Minibinder variants against a plasmid stabilization protein

The target was a plasmid stabilization protein from Campylobacterota.

Target sequence: MRIEKNPSFNDRLFSILKYIAINNPANAKNFKKELDKKITALLNMPFKYRQSIYHDDINVRDLVFKGYTITYIIDNDIIVIIDIFKWENR

Starting binder: MSEEEVSRELREVLRRIREELEAEIERLRAGRSEGPGRILRRAREAFAEAVASASRRSGISEAEIREKNLQEYSNILQKFIRGVRELKQ

Structure prediction before any mutation:
Amino acid sequence: MRIEKNPSFNDRLFSILKYIAINNPANAKNFKKELDKKITALLNMPFKYRQSIYHDDINVRDLVFKGYTITYIIDNDIIVIIDIFKWENR
Amino acid sequence: MSEEEVSRELREVLRRIREELEAEIERLRAGRSEGPGRILRRAREAFAEAVASASRRSGISEAEIREKNLQEYSNILQKFIRGVRELKQ
């Protein structure tokens, strides 16, 4: 089993890290380090986090981390990290 | 079956998957959804079967075929998964 990070996830994570780093570069480094650990741990427990409420598919999961939602899909022997976003005020 | 023929076949399969997923987005927008979970499962099964079939006919490993097509496949999945979420927010 392996992890594939979609380019959209990578781009959005980079923007989030830049935002955090404005006030405190160490917080951005820790955010990335902790998030990477949680993502890597999915290889052992792919169904650990809740099912996405929008997609009506048990394989589409949402990992919530520090107010952000990381959507991933378990697809055979691959975990695809789809997106990272923060809920708007709606 | 050659590596080039495998690549051409997988591109065609991915095109059909993209179109099927886009059609479900349009059905969702029109209130005529067939079920985004079911459509997504069908798409994933089609990709897995295409990889397996091409592997059997070419002798190229499934892992190699999957790896060469994974980024485009992941982009197709991402657009669908995001699109469903945005329509339901």

All structures and binding effects here are model predictions, and experiments might show otherwise.

Alanine in place of binder Arg41, with methionine in place of Arg44, gave a large loss in predicted affinity. Arg41 had only grazed target Asp57, whereas Arg44 had formed salt bridges with target Asp57 and Asp75. No reliable complex emerged, plausibly because neutral methionine could not pair with those acids. The starting binder remained the template for further swaps.

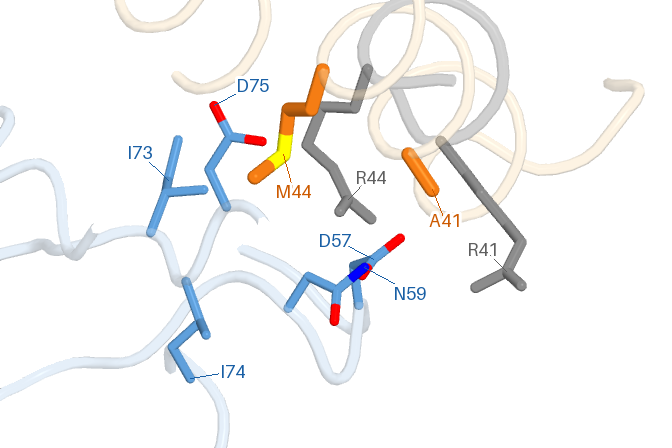
Binder Met44 and Ala41 near target Asp57 and Asp75, with old side chains gray, new ones orange and target residues blue. These views use one predicted model apiece and draw its polar contacts as dashes; the description keeps to bonds found in a majority of the models.

The variant with isoleucine in place of Leu40, glutamate in place of Leu70, phenylalanine in place of Ile81 and tryptophan in place of Arg85 was expected to bind far less tightly than the template. The original residues had covered target Ile73, Ile78, Ile82 and an aromatic patch. The variant could not be placed reliably, and no single swap could be blamed.

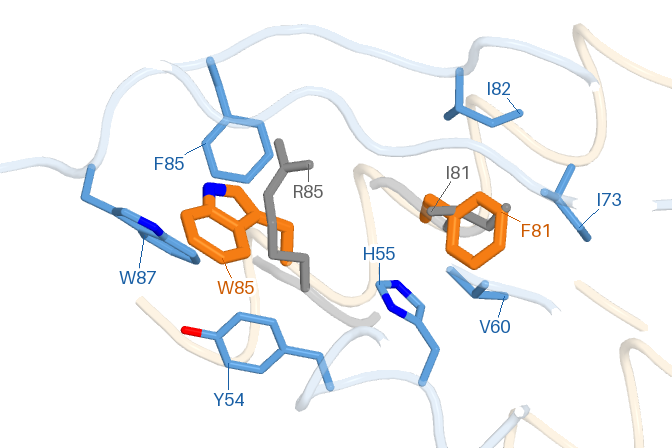
Binder Trp85 and Phe81, laid onto the template's pose, near target Tyr54, His55 and Ile82.

With proline in place of Arg85, the binder bound far less tightly in the prediction. Arginine had lain against target Tyr54, Phe85 and Trp87 and paired with target Asp83. Proline merely brushed that tyrosine, and may also have distorted the binder's third helix.

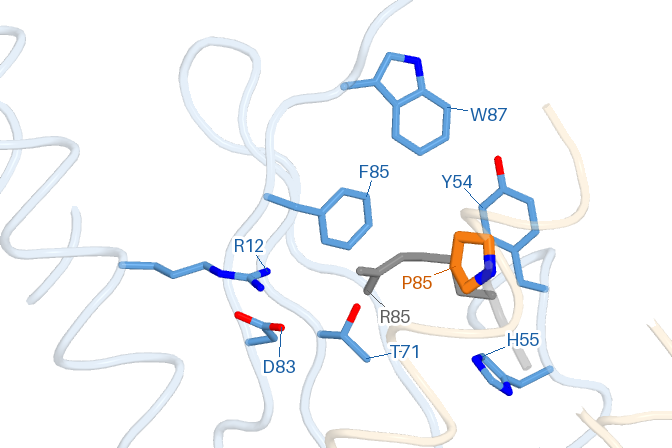
Proline in place of binder Arg85, near target Tyr54, Asp83 and Trp87.

The form with asparagine in place of Arg66 and leucine in place of Ile81 was predicted to perform worse than the template. Asn66 still touched target Ile78, while Leu81 kept target His55 and Ile82 but lost Ile73. Side-chain shape may have mattered, though neither swap was tested alone.

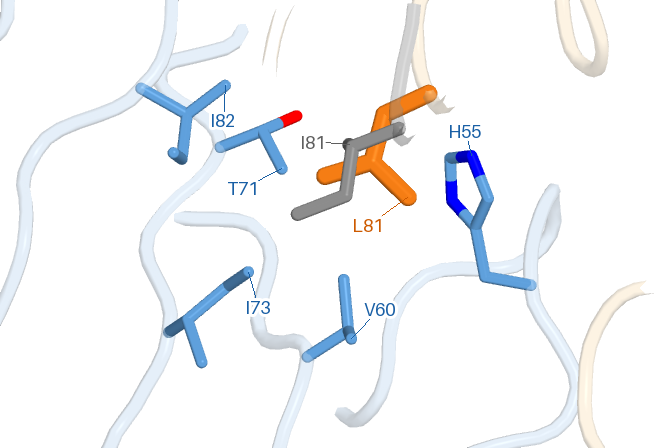
Leucine in place of binder Ile81, near target His55, Ile73 and Ile82.

With histidine in place of Arg44 and aspartate in place of Leu70, modelled binding suffered badly. No dependable pose was found. Histidine probably could not replace arginine's salt bridges, and aspartate put negative charge where leucine had met target Glu4 and Ile78.

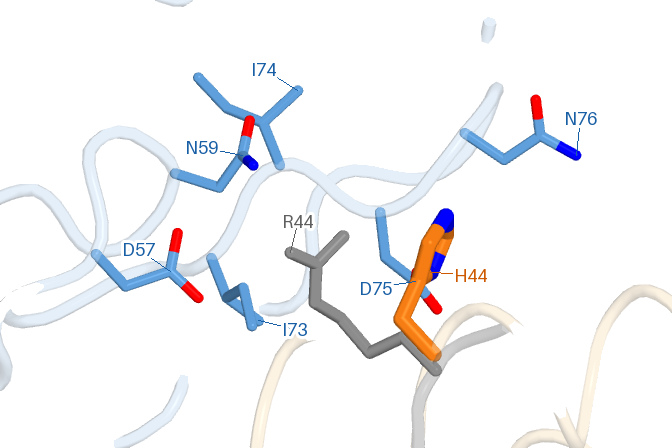
Histidine in place of binder Arg44, laid onto the template's pose, near target Asp57 and Asp75.

Leucine in place of Asn75 and asparagine in place of Arg85 brought a large loss in predicted affinity. Leucine could not keep the hydrogen bond to target Asn6. Asn85 made one to target His55, apparently poor compensation for arginine's aromatic contacts and salt bridge.

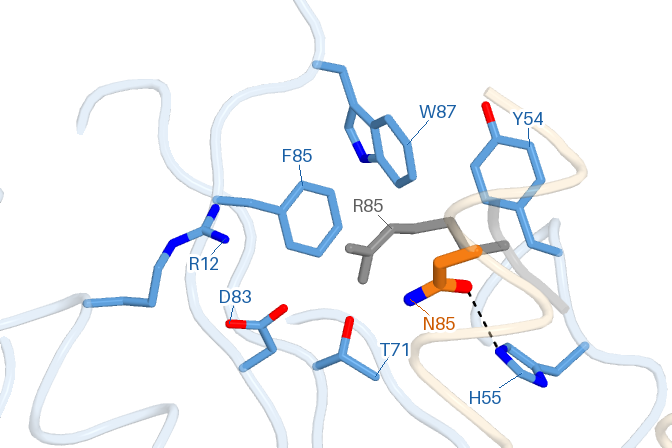
Asparagine in place of binder Arg85, near target Tyr54, His55 and Asp83.

The variant with asparagine in place of Arg44 was expected to bind far less tightly. This swap alone left the binder without a credible pose, suggesting that target Asp57 and Asp75 needed a long, positive partner on the second helix.

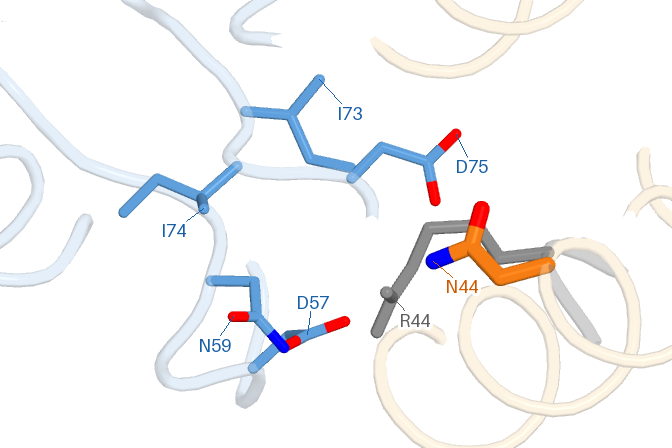
Asparagine in place of binder Arg44, laid onto the template's pose, near target Asp57 and Asp75.

Carrying arginine in place of Leu77 and leucine in place of Arg85, the binder was computed to bind much more weakly. Its placement was uncertain. The swaps put charge where Leu77 had skimmed target Ile73 and Ile82, and removed a partner of target Asp83; either could have hurt.

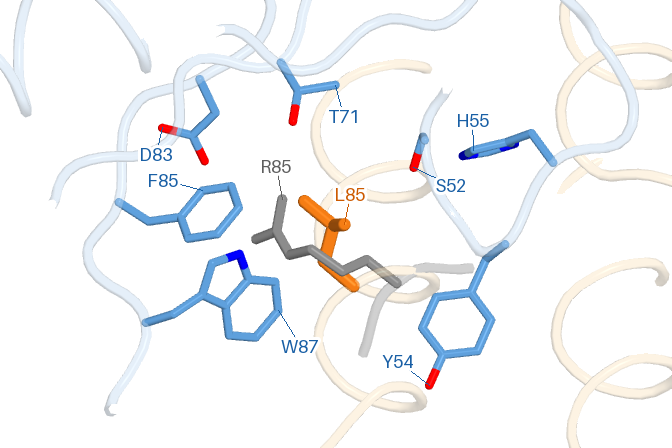
Leucine in place of binder Arg85, near target Tyr54, Asp83 and Phe85.

The form with phenylalanine in place of Leu70 and asparagine in place of Gln71 was predicted to perform better, and became the template. On the third helix, Leu70 had touched target Glu4 and Ile78; the ring spread across target strand residues Glu4, Lys5 and Val80. Asn71 still met target Pro7. Binder Arg66 gained salt bridges to target Glu4 and Asp75, while binder Glu67 lost one to target Arg2. Broader packing may have helped, but the gain belonged to the pair.

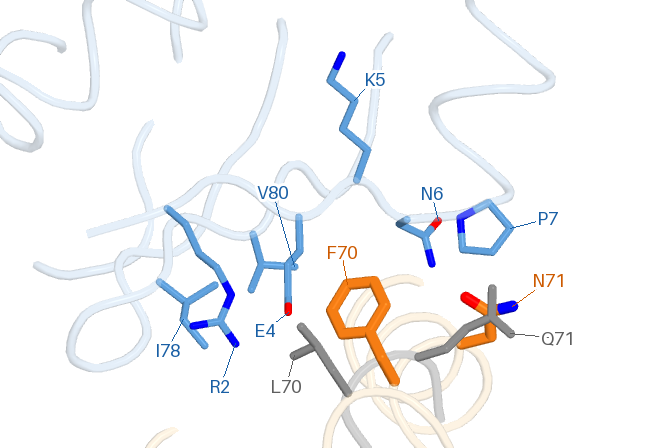
Binder Phe70 and Asn71 near target Glu4, Lys5, Pro7 and Val80.

With phenylalanine in place of Asn75 and valine in place of Leu77, predicted binding fell sharply. Position 77 stayed in marginal contact, while position 75 again lost its hydrogen bond to target Asn6. That loss, or valine's poorer fit to helices, could have been responsible.

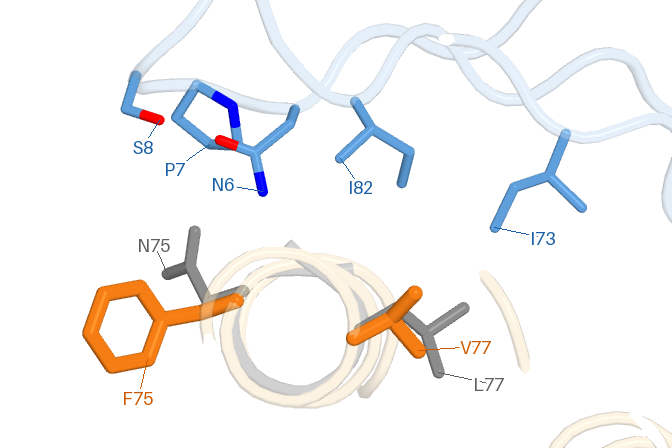
Binder Phe75 and Val77 near target Asn6, Ile73 and Ile82.

Lysine in place of Arg41, glutamine in place of Asn71, threonine in place of Ser74 and histidine in place of Arg85 left predicted affinity about level. Thr74 traded hydrogen bonds to target Asn6 for packing against target Val80. His85 kept only target Phe85. New contacts, including binder Lys41 with target Asp57, may have compensated. The template was kept.

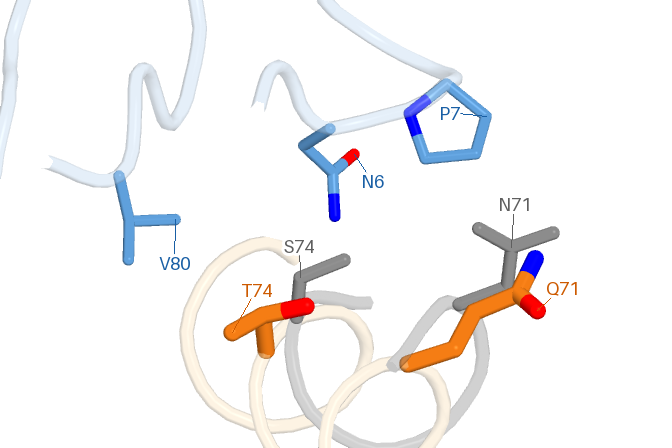
Binder Thr74 and Gln71 near target Asn6, Pro7 and Val80.

The variant with glutamate in place of Gly35, aspartate in place of Phe70, glycine in place of Leu77 and serine in place of Gln89 was expected to bind far less tightly. It gave no convincing complex. An acid replacing the ring beside target Glu4 and a helix-loosening glycine were both plausible causes.

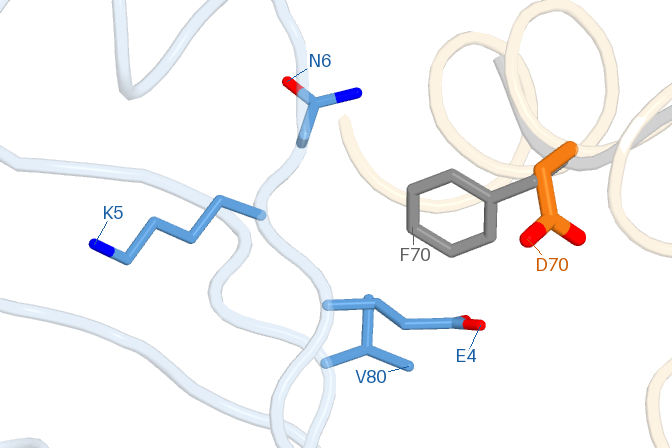
Aspartate in place of binder Phe70, laid onto the template's pose, near target Glu4, Lys5 and Val80.

With leucine in place of Gln78, the binder bound more tightly in the prediction. Glutamine had rested against target Asn6 and Ile82, while leucine met target Ile82 and Asp83, and binder Val84 gained contact with target Tyr54. A nonpolar side chain probably suited the target's isoleucine better. This variant became the template.

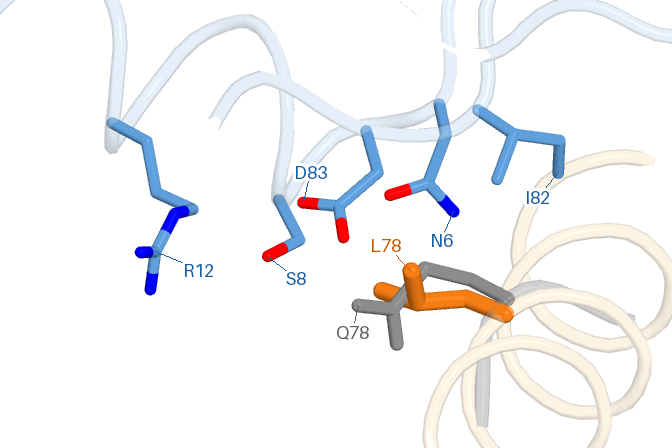
Leucine in place of binder Gln78, near target Asn6, Ile82 and Asp83.

The form with phenylalanine in place of Arg85 was predicted to perform far worse. The ring reached target Tyr54 and Arg90 but lost target Phe85, Trp87 and the Asp83 salt bridge. Aromatic character alone seemed insufficient for this patch.

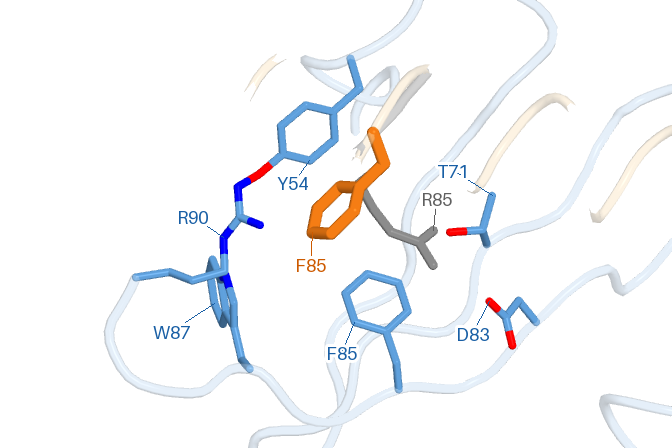
Phenylalanine in place of binder Arg85, near target Tyr54, Asp83 and Arg90.

With arginine in place of Leu40, modelled binding was essentially unaffected. Leucine had made only glancing contacts, whereas arginine paired with target Asp57 and Asp75. However, binder Tyr73 lost its hydrogen bond to target Asp75 and binder Ile81 its contact with target Ile82, perhaps cancelling the benefit. The swap was not kept.

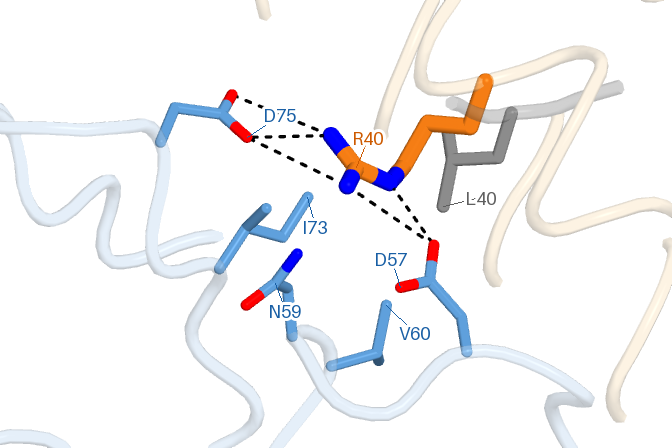
Arginine in place of binder Leu40, near target Asp57, Ile73 and Asp75.

Phenylalanine in place of Pro36 and aspartate in place of Arg66 produced a large loss in predicted affinity. Phe36 gained packing against target His55, Asp57 and Val60, and Asp66 paired with target Arg2. Losing arginine's bridges to target Glu4 and Asp75 probably outweighed both.

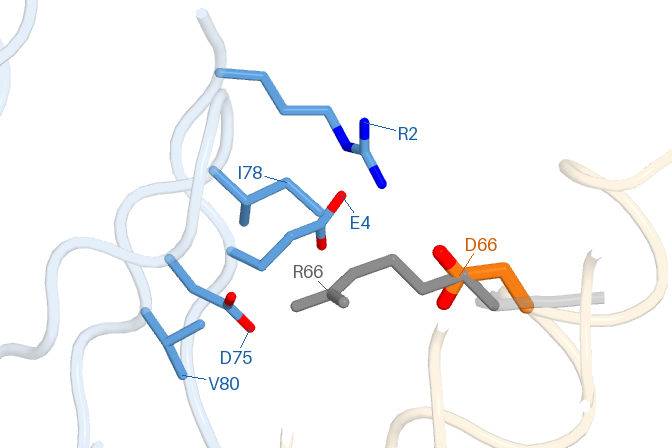
Aspartate in place of binder Arg66, near target Arg2, Glu4 and Asp75.

The variant with leucine in place of Glu34, valine in place of Pro36, serine in place of Glu45 and histidine in place of Gln89 was expected to bind more tightly. Val36 settled against target His55 and Asp56, where proline had made little contact. Terminal His89 kept target Trp87 and added a hydrogen bond to target Tyr54, while binder Lys88 gained a salt bridge to target Asp56. Positions 34 and 45 made no lasting contact. Credit could not be divided, and all four swaps entered the template.

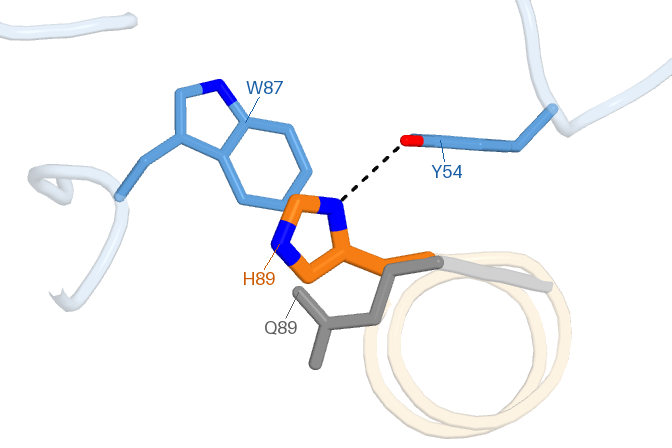
Histidine in place of binder Gln89, near target Tyr54 and Trp87.

With histidine in place of Leu40 and leucine in place of His89, the binder was computed to bind about as tightly as the template, which was retained. Position 40 remained peripheral. Leu89 lost the hydrogen bond but lay against target Tyr54 and Trp87, possibly an even exchange.

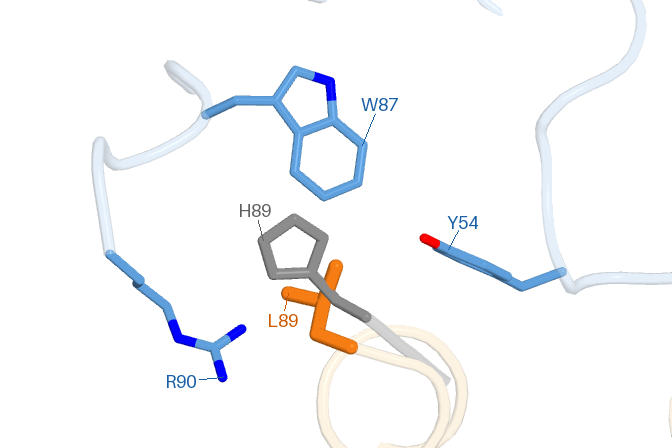
Leucine in place of binder His89, near target Tyr54 and Trp87.

The form with serine in place of Glu3, glutamate in place of Arg16, aspartate in place of Glu22 and glutamine in place of His89 was predicted to perform on a par with the template and was not kept. The first-helix positions never steadily touched the target. Gln89 retained target Trp87 without bonding to target Tyr54, suggesting that this bond was dispensable.

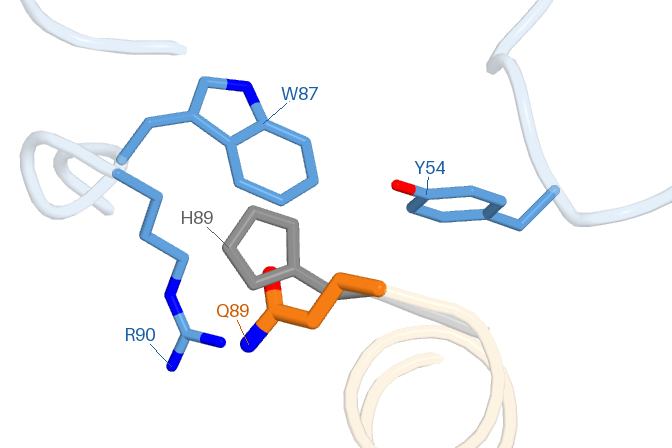
Glutamine in place of binder His89, near target Tyr54 and Trp87.

The best design carried Leu34, Val36, Ser45, Phe70, Asn71, Leu78 and His89. It was predicted to bind far better than the starting binder, with a confidently modelled interface.

Final binder: MSEEEVSRELREVLRRIREELEAEIERLRAGRSLGVGRILRRARSAFAEAVASASRRSGISEAEIREKNFNEYSNILLKFIRGVRELKH

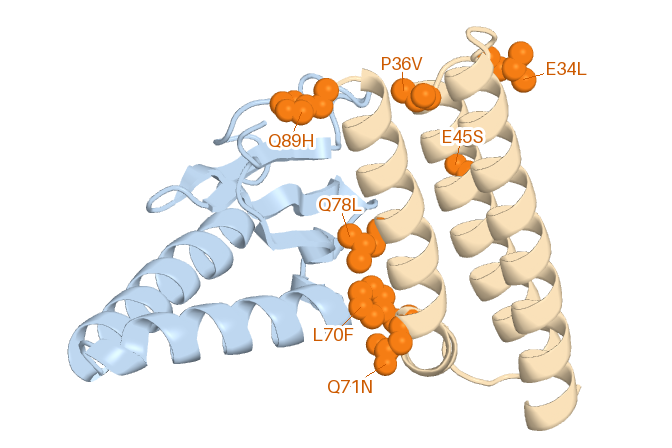
The final complex, with the target pale blue, the binder pale orange and side chains that differ from the start as orange spheres.

Overall, the predictions favored long, positive binder side chains facing the target's acids: Arg44 against target Asp57 and Asp75, Arg85 against target Asp83 and the neighboring aromatic rings, and probably Arg66 against target Glu4 and Asp75. Between these, they favored nonpolar packing from binder Leu78 and, on evidence from combined swaps, Phe70, Ile81 and Val36, along with a hydrogen bond from binder Asn75 to target Asn6. Binder positions 40 and 89 tolerated varied chemistry.

The predictions argued against removing Arg44 or placing proline or phenylalanine at binder position 85, where only histidine broke even, and only alongside other swaps. Variants with acids at binder positions 66 or 70, or nonpolar residues at 75, also fared badly, though those swaps were never isolated.